The target is a bacterial plasmid stabilization protein: MEIFQTADFTKQLRKFPKDSLRLYMVQEKRFRENLRDPRLHMKKLQGLDGVYSFRVTRLYRVLFYFQSSDAVVFFAIGHRKDVYR

The starting binder is a nanobody: QVQLVESGGGLVQPGGSLRLSCAASGFTLGGVYIYLMGWFRQAPGQGLEAVAAISIFGGRTYYADSVKGRFTISRDNSKNTLYLQMNSLRAEDTAVYYCAARVFRLSNLTRTDDYWGQGTLVTVSS

The predicted pose of the binder on its target:
């Protein structure tokens, strides 16, 4: 699985505290190894067809979509309360 | 503020081709994302008809039955530009063509907003 990151995503990621960034790196590795890893808590977002999320911290999720069967694009970091309504 | 500007309309003979463009701007400093873009048209005395659409996430396309096989929607990600290639044009394709975008905000993912261009006229006539 190839992972691409948008400029917006990398900008948002750079604003993370060190502890949150470390947790992101753990989850990115898990995602790269197996996107169905249950520790990712991956979900399809209601109302936004083709948009998915996975957990980074208790409060934050990465938003992504499939560019192809073998590639994903991470485009945003959203707060849990806004992602799963 | 998302802004959409159409171009490429004009007069063309039956069987001819045109390429419509829609430039999207106003993706300001994050937090606003286009989810769906499409083309709609309105012929004189008729209602608004969805012509073609593309989902930005995943790239899925839709075409009205009346244009399948003749029109192709595409997007240039590097320029945030939507295209409609119109081939084998017919008199019934005469209409004002509108570009539209559906957007969402990270601050409220349960709400989408629609933005529309001002339209470009396509006339198919001898």
């Amino acid at each position: 699985m190839e992972i691409f990151q948008t400029a917006d995503f990398t900008k948002q990621l750079r604003k993370f505290p060190k502890d949150s960034l470390r947790l992101y790196m753990v989850q990115e590795k898990r995602f790269r190894e197996n996107l169905r890893d249950p520790r990712l808590h991956m979900k399809k977002l209601q109302g936004l067809d083709g948009v998915y999320s996975f957990r980074v911290t208790r409060l934050y999720r990465v938003l992504f979509y499939f560019q192809s069967s073998d590639a994903v694009v991470f485009f945003a970091i959203g707060h849990r309360k806004d992602v799963y309504r | 503020q998302v802004q959409l500007v159409e171009s490429g309309g004009g007069l063309v003979q039956p069987g001819g081709s045109l390429r419509l463009s829609c430039a999207a701007s106003g993706f300001t400093l994050g937090g606003v994302y286009i989810y769906l873009m499409g083309w709609f048209r309105q012929a004189p005395g008729q209602g608004l008809e969805a012509v073609a659409a593309i989902s930005i996430f995943g790239g899925r396309t839709y075409y009205a039955d009346s244009v399948k096989g003749r029109f192709t929607i595409s997007r240039d990600n590097s320029k945030n530009t939507l295209y409609l290639q119109m081939n084998s044009l017919r008199a019934e394709d005469t209409a004002v063509y509108y570009c539209a975008a559906r957007v969402f905000r990270l601050s409220n993912l349960t709400r989408t907003d629609d933005y529309w261009g001002q339209g470009t006229l396509v006339t198919v006539s001898s």

All structures and binding outcomes here are computed predictions, and none has been measured.

The starting design is our first template, with residues numbered sequentially along each chain. Tyr33→Leu replaces a CDR1 residue that hydrogen-bonds to the target's Gln12 and rests against its Phe75 and Ala76. The variant ranks far lower. The model cannot place it reliably, perhaps because leucine offers neither the ring nor the hydroxyl.

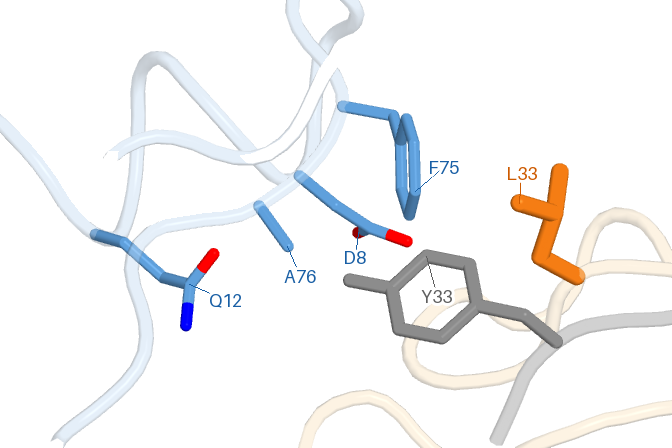
Tyr33→Leu, with the old side chain in gray, the new in orange, and target Asp8, Gln12, Phe75 and Ala76 in blue. In every panel, a dashed line is a polar contact in that particular model; the text counts only contacts that most of the models share.

In CDR3, Leu109→Ile/Thr110→Gly changes a leucine touching target Leu48, Asp82 and Val83, and a threonine touching target Arg85. Predicted binding is about the same. Isoleucine keeps leucine's partners and adds target Leu45, which may offset two losses: Gly110 has no stable contact, and binder Tyr35 lets go of target Asp49.

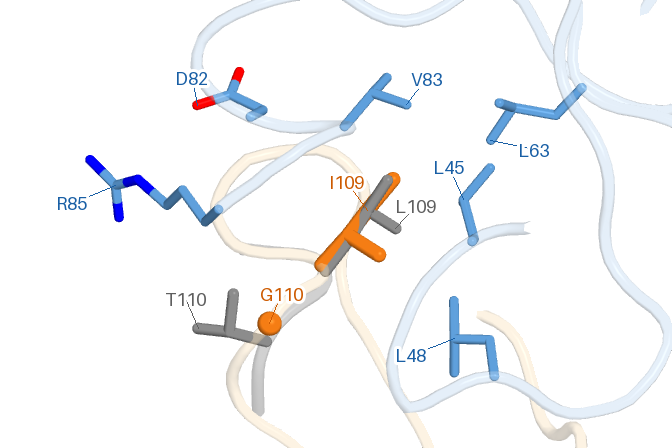
Leu109→Ile/Thr110→Gly beside target Leu45, Leu48, Asp82, Val83 and Arg85.

Tyr33→Lys/Gly58→Tyr swaps the tyrosine bonded to target Gln12, along with a CDR2 glycine that grazes target Tyr65 and Phe66. The pair ranks lower. No convincing binding pose emerges; the missing ring at 33 is a plausible cause, though either mutation could contribute.

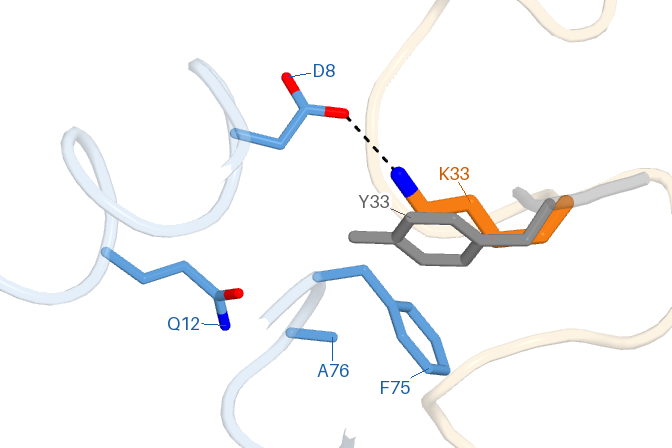
Tyr33→Lys with target Asp8, Gln12, Phe75 and Ala76.

Gly58→Ser changes only that glycine at the edge of target Tyr65 and Phe66. It is predicted to boost binding greatly, and the variant becomes the template. Binder Ser58 and Ser55 both now hydrogen-bond to target Asp49, while binder Tyr35 releases it and binder Phe57 gains target Gly50. A small hydroxyl group seems to complete a polar cluster around the aspartate.

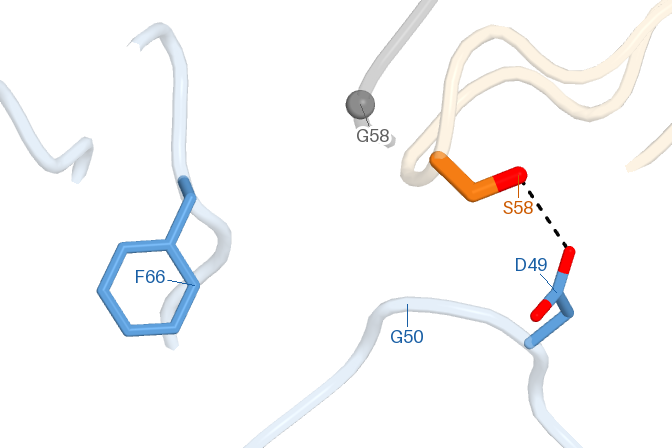
Gly58→Ser near target Asp49, Gly50 and Phe66.

The next step, Ser55→Arg/Phe104→Pro, alters one serine holding target Asp49 and a CDR3 ring lying on target Leu48 and Phe75. By the model, this design is far less likely to bind. It has no dependable pose. Arginine may crowd the cluster, and proline may distort the loop as well as removing the ring.

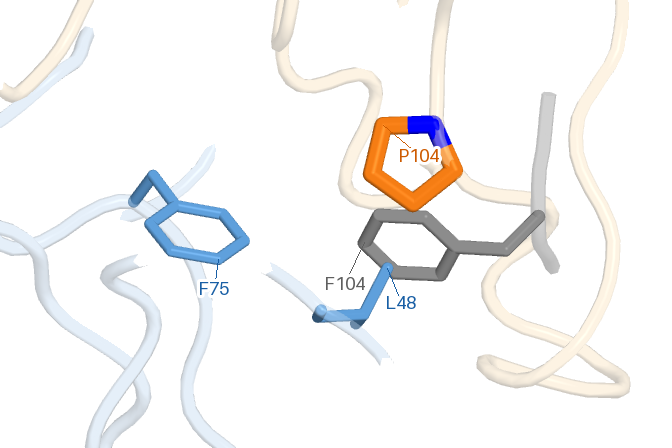
Phe104→Pro with target Leu48 and Phe75.

Gly30→Leu/Gly31→Tyr adds side chains at two CDR1 positions that only brush target Asp8. The ranking hardly moves, so the template stays. Leucine now touches target Asp8 and tyrosine target Gln12, but packing against these polar residues apparently adds little.

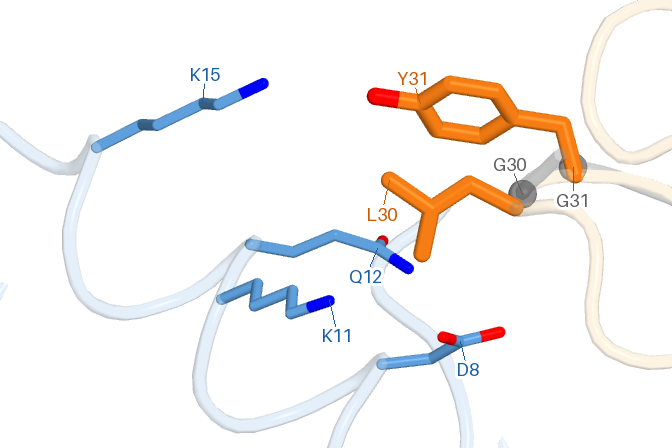
Gly30→Leu/Gly31→Tyr alongside target Asp8, Lys11, Gln12 and Lys15.

Leu106→Lys replaces a CDR3 leucine resting on target Ala76. Predicted binding is much weaker. The lysine meets target Gln12 instead, and binder Tyr33 loses its hydrogen bond to that residue. A charged side chain probably suits this nonpolar spot poorly and disturbs its neighbor by turning away.

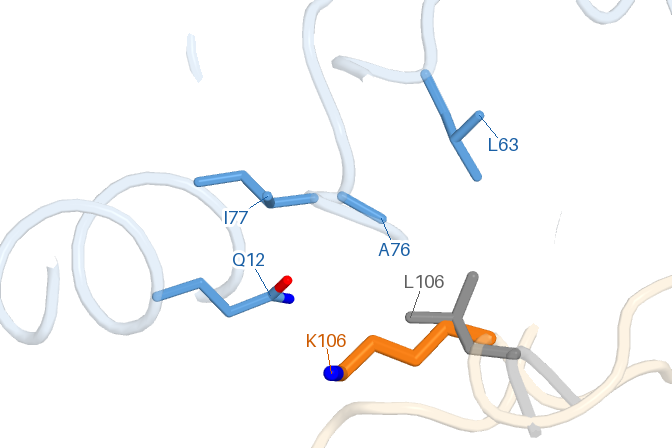
Leu106→Lys among target Gln12, Leu63, Ala76 and Ile77.

With Ser107→Asp/Asn108→Asp, acids replace a serine skimming target Asp82 and an asparagine hydrogen-bonded to target Arg85. The variant ranks about level with the template. Binder Asp107 remains marginal and Asp108 has no lasting contact, suggesting that the asparagine's bond is dispensable.

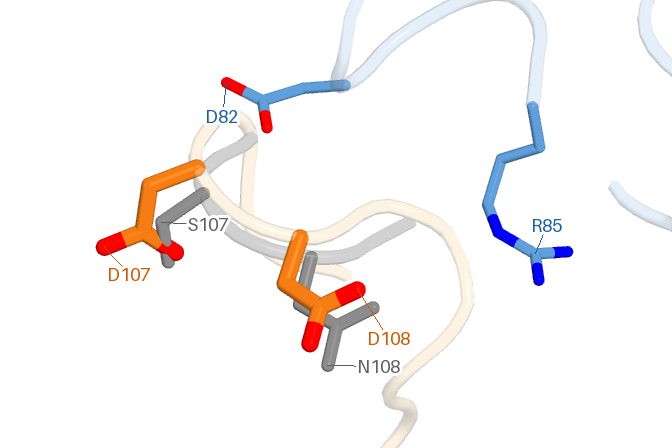
Ser107→Asp/Asn108→Asp near target Asp82 and Arg85.

Thr110→Gly, now alone, removes a side chain that leans on target Arg85. Predicted binding is essentially unchanged. The contact disappears, so it probably contributes little.

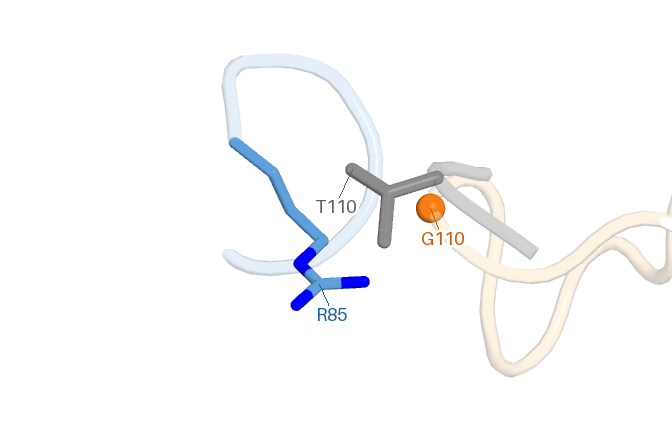
Thr110→Gly beside target Arg85.

Ser58→Lys/Asn108→Met exchanges residues that hydrogen-bond to target Asp49 and Arg85, respectively. Together they are predicted to diminish binding sharply. Binder Met108 finds no regular partner. Lys58 forms a salt bridge with target Asp49, but binder Ser55 loses its hydrogen bond there and binder Arg60 its salt bridge. Since position 108 can lose its contact harmlessly, the disrupted cluster is the likelier cause.

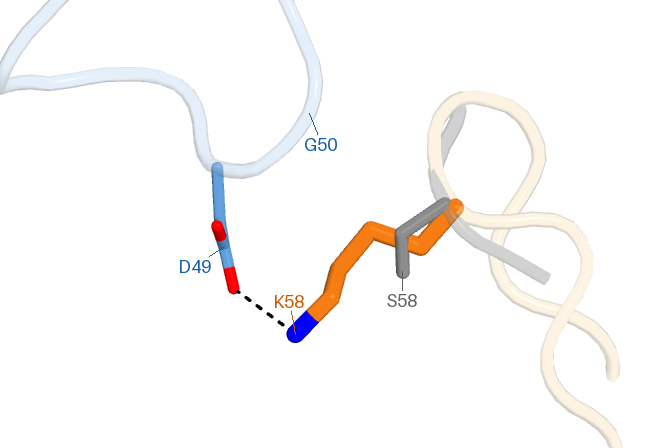
Ser58→Lys with target Asp49 and Gly50.

Thr110→Arg puts a long, charged side chain where threonine touches target Arg85. The rank is much the same, and the template is kept. The new arginine holds that contact and adds a hydrogen bond to the same residue's backbone. This is the end of the target chain, where flexibility may make bonds worth little.

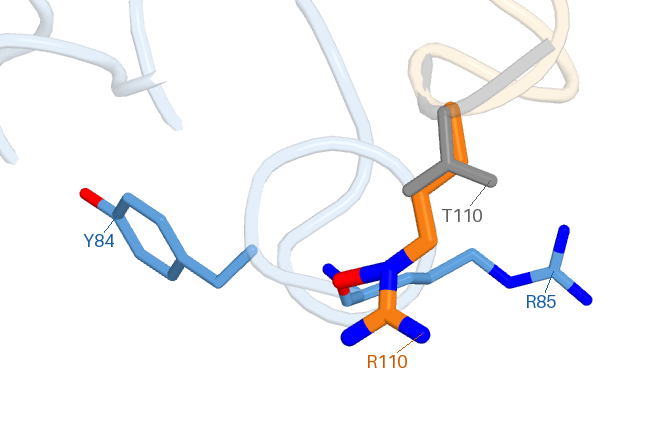
Thr110→Arg next to target Tyr84 and Arg85.

In Leu106→Lys/Asn108→Glu, the outgoing residues contact target Ala76 and Arg85, respectively. This design ranks far lower. Lysine again shifts to target Gln12 and glutamate makes no stable contact, although binder Leu109 picks up target Leu63. Given its effect alone, Leu106→Lys is probably enough to explain the drop.

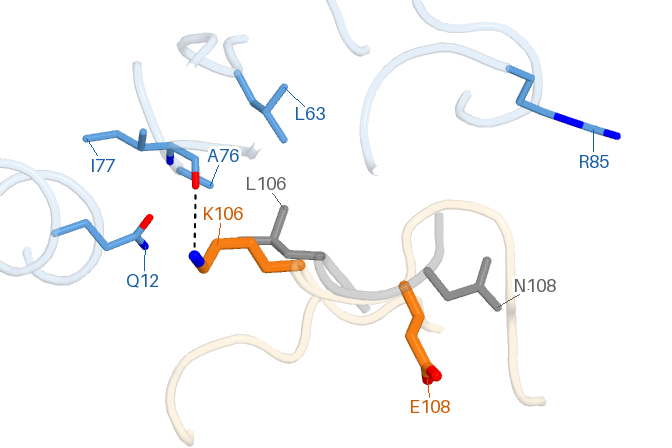
Leu106→Lys/Asn108→Glu with target Gln12, Leu63, Ala76 and Arg85.

Tyr33→Pro replaces a tyrosine that, in this template, hydrogen-bonds to target Asp8 and Gln12 while covering target Phe75 and Ala76. Binding becomes far less likely, by the model. No trustworthy pose is found, presumably because proline cannot reach those partners and may bend CDR1.

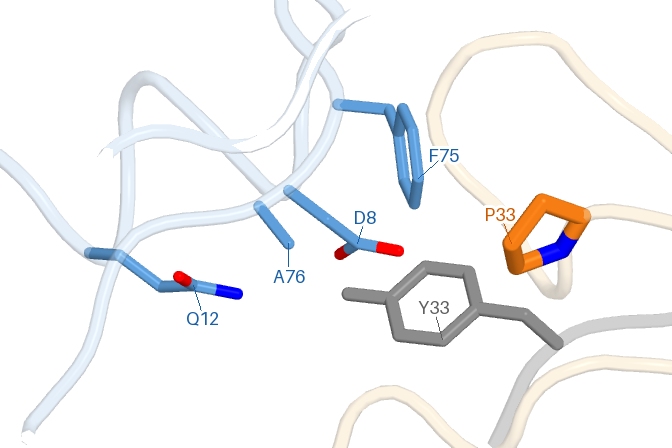
Tyr33→Pro facing target Asp8, Gln12, Phe75 and Ala76.

Gly30→Arg/Phe104→Gly changes a glycine close to target Asp8 and the ring on target Leu48 and Phe75. Predicted binding is far weaker. The arginine touches target Gln12 but sits near the like charge of target Lys15, and Gly104 has no consistent contact. Binder Tyr33 loses its bonds to target Asp8 and Gln12, while binder Leu106 trades target Ala76 for Leu63. Repulsion and lost hydrophobic packing could both be responsible.

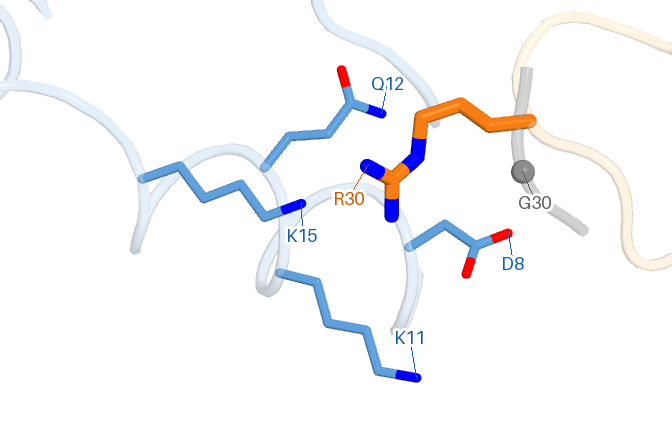
Gly30→Arg near target Asp8, Lys11, Gln12 and Lys15.

Phe57→Val shortens a CDR2 side chain spanning target Gly50, Val51, Tyr65 and Phe75. The mutant ranks far below the template. Its placement is uncertain, but valine, though hydrophobic, is likely too small to cover this patch.

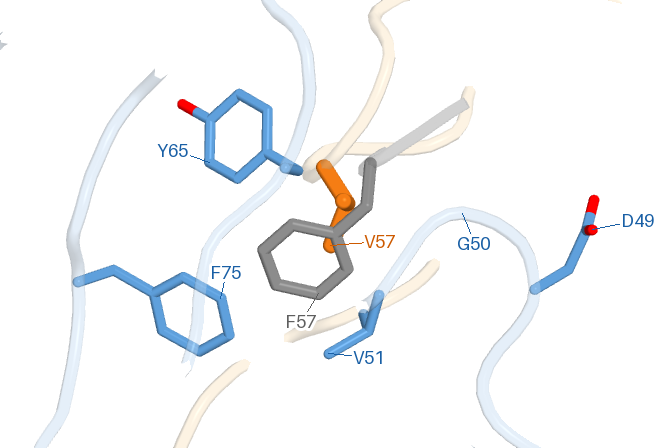
Phe57→Val with target Gly50, Val51, Tyr65 and Phe75.

Ser58→Met/Phe104→Trp enlarges both a serine bonded to target Asp49 and the ring on target Leu48 and Phe75. The step is predicted to diminish binding greatly. Methionine touches target Asp49 and Gly50, tryptophan adds target Leu63, and binder Phe57 reaches target Leu48. Yet binder positions 55, 58 and 60 all lose their polar bonds to the aspartate, and binder Leu106 leaves target Ala76. Extra packing seems a poor substitute, though tryptophan's own effect is not isolated.

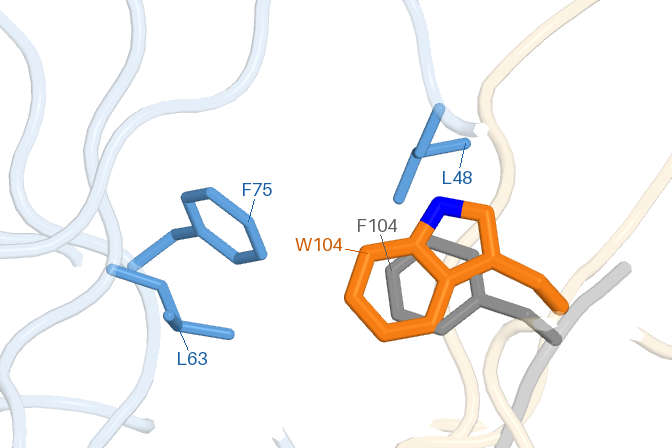
Phe104→Trp among target Leu48, Leu63 and Phe75.

Tyr35→Phe/Ser107→Thr alters a CDR1 ring against target Leu48 and the serine skimming target Asp82. Predicted binding is stronger, and both mutations enter the template. Their contacts stay the same and do not explain the gain. Shedding a hydroxyl beside a leucine may help, but neither mutation is tested alone.

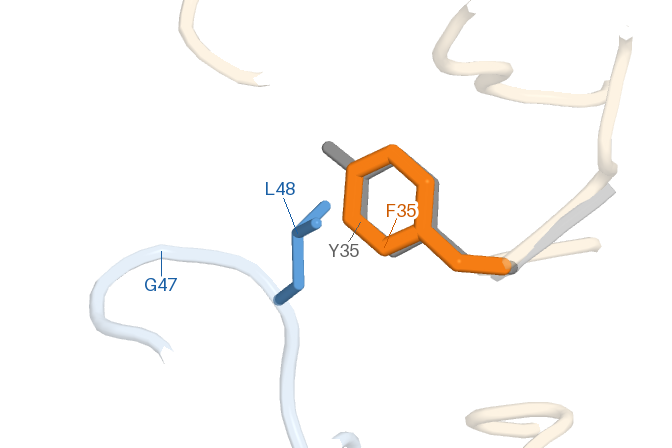
Tyr35→Phe beside target Gly47 and Leu48.

Phe57→Thr puts a small polar residue in place of the ring over target Gly50, Val51, Tyr65 and Phe75. It ranks far lower. Threonine hydrogen-bonds to the backbone of target Asp49 but keeps only Val51 and Tyr65 from that patch. Binder Tyr33 also loses its bond to target Gln12, and binder Leu109 its backbone bond to target Asp82. As with valine, the ring's breadth appears to be what is missing.

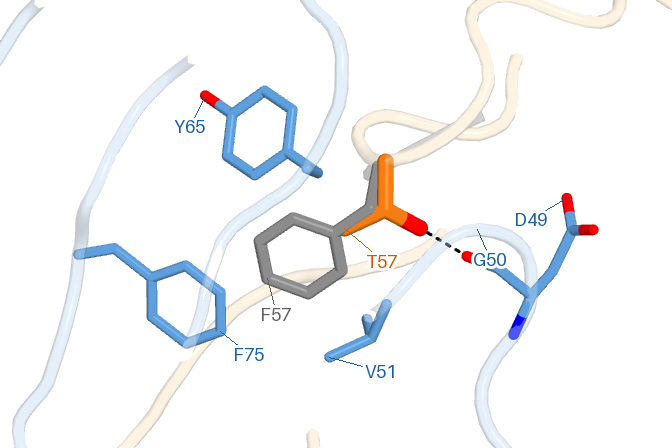
Phe57→Thr with target Asp49, Val51, Tyr65 and Phe75.

Phe35→Met/Phe57→Asp replaces two rings, one on target Leu48 and the other on the patch around target Val51. The model finds this variant much less likely to bind. It yields no reliable pose. An acid on a hydrophobic surface near target Asp49 is the probable problem, while methionine's share is unknown.

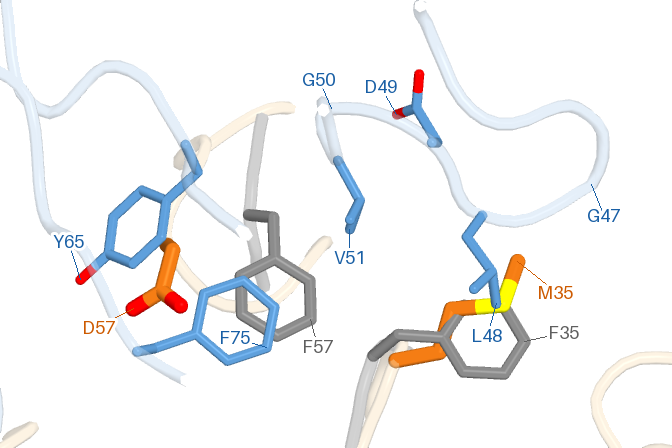
Phe35→Met/Phe57→Asp laid onto the earlier design's pose, with target Leu48, Asp49, Val51, Tyr65 and Phe75.

The best design of the series carries Tyr35→Phe/Gly58→Ser/Ser107→Thr. It ranks far higher than the start, and its interface is predicted with moderate confidence.

Its sequence is: QVQLVESGGGLVQPGGSLRLSCAASGFTLGGVYIFLMGWFRQAPGQGLEAVAAISIFSGRTYYADSVKGRFTISRDNSKNTLYLQMNSLRAEDTAVYYCAARVFRLTNLTRTDDYWGQGTLVTVSS

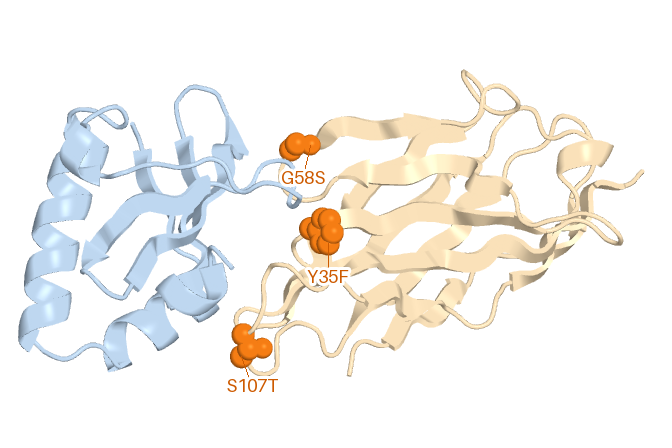
The final complex, with the target in pale blue, the binder in pale orange, and side chains that differ from the start as orange spheres.

Against this target, the predictions favor a binder that covers the hydrophobic surface around the target's Leu48, Val51, Tyr65, Phe75 and Ala76. On the binder, that means a broad ring at 57, a nonpolar leucine at 106, and a tyrosine at 33 that both packs and hydrogen-bonds. Phenylalanine looks suitable at 35 and 104, and leucine or isoleucine at 109, though that evidence comes from paired mutations.

The predictions also favor surrounding target Asp49 with small hydroxyl groups at binder positions 55 and 58 and a salt bridge from binder Arg60. Binder positions 30, 31, 107, 108 and 110 appear more forgiving, with little predicted reward for extra contacts. The changes to avoid are shrinking the central rings, putting charge on the hydrophobic surface, and crowding the aspartate with long side chains, even ones that make a new bond of their own.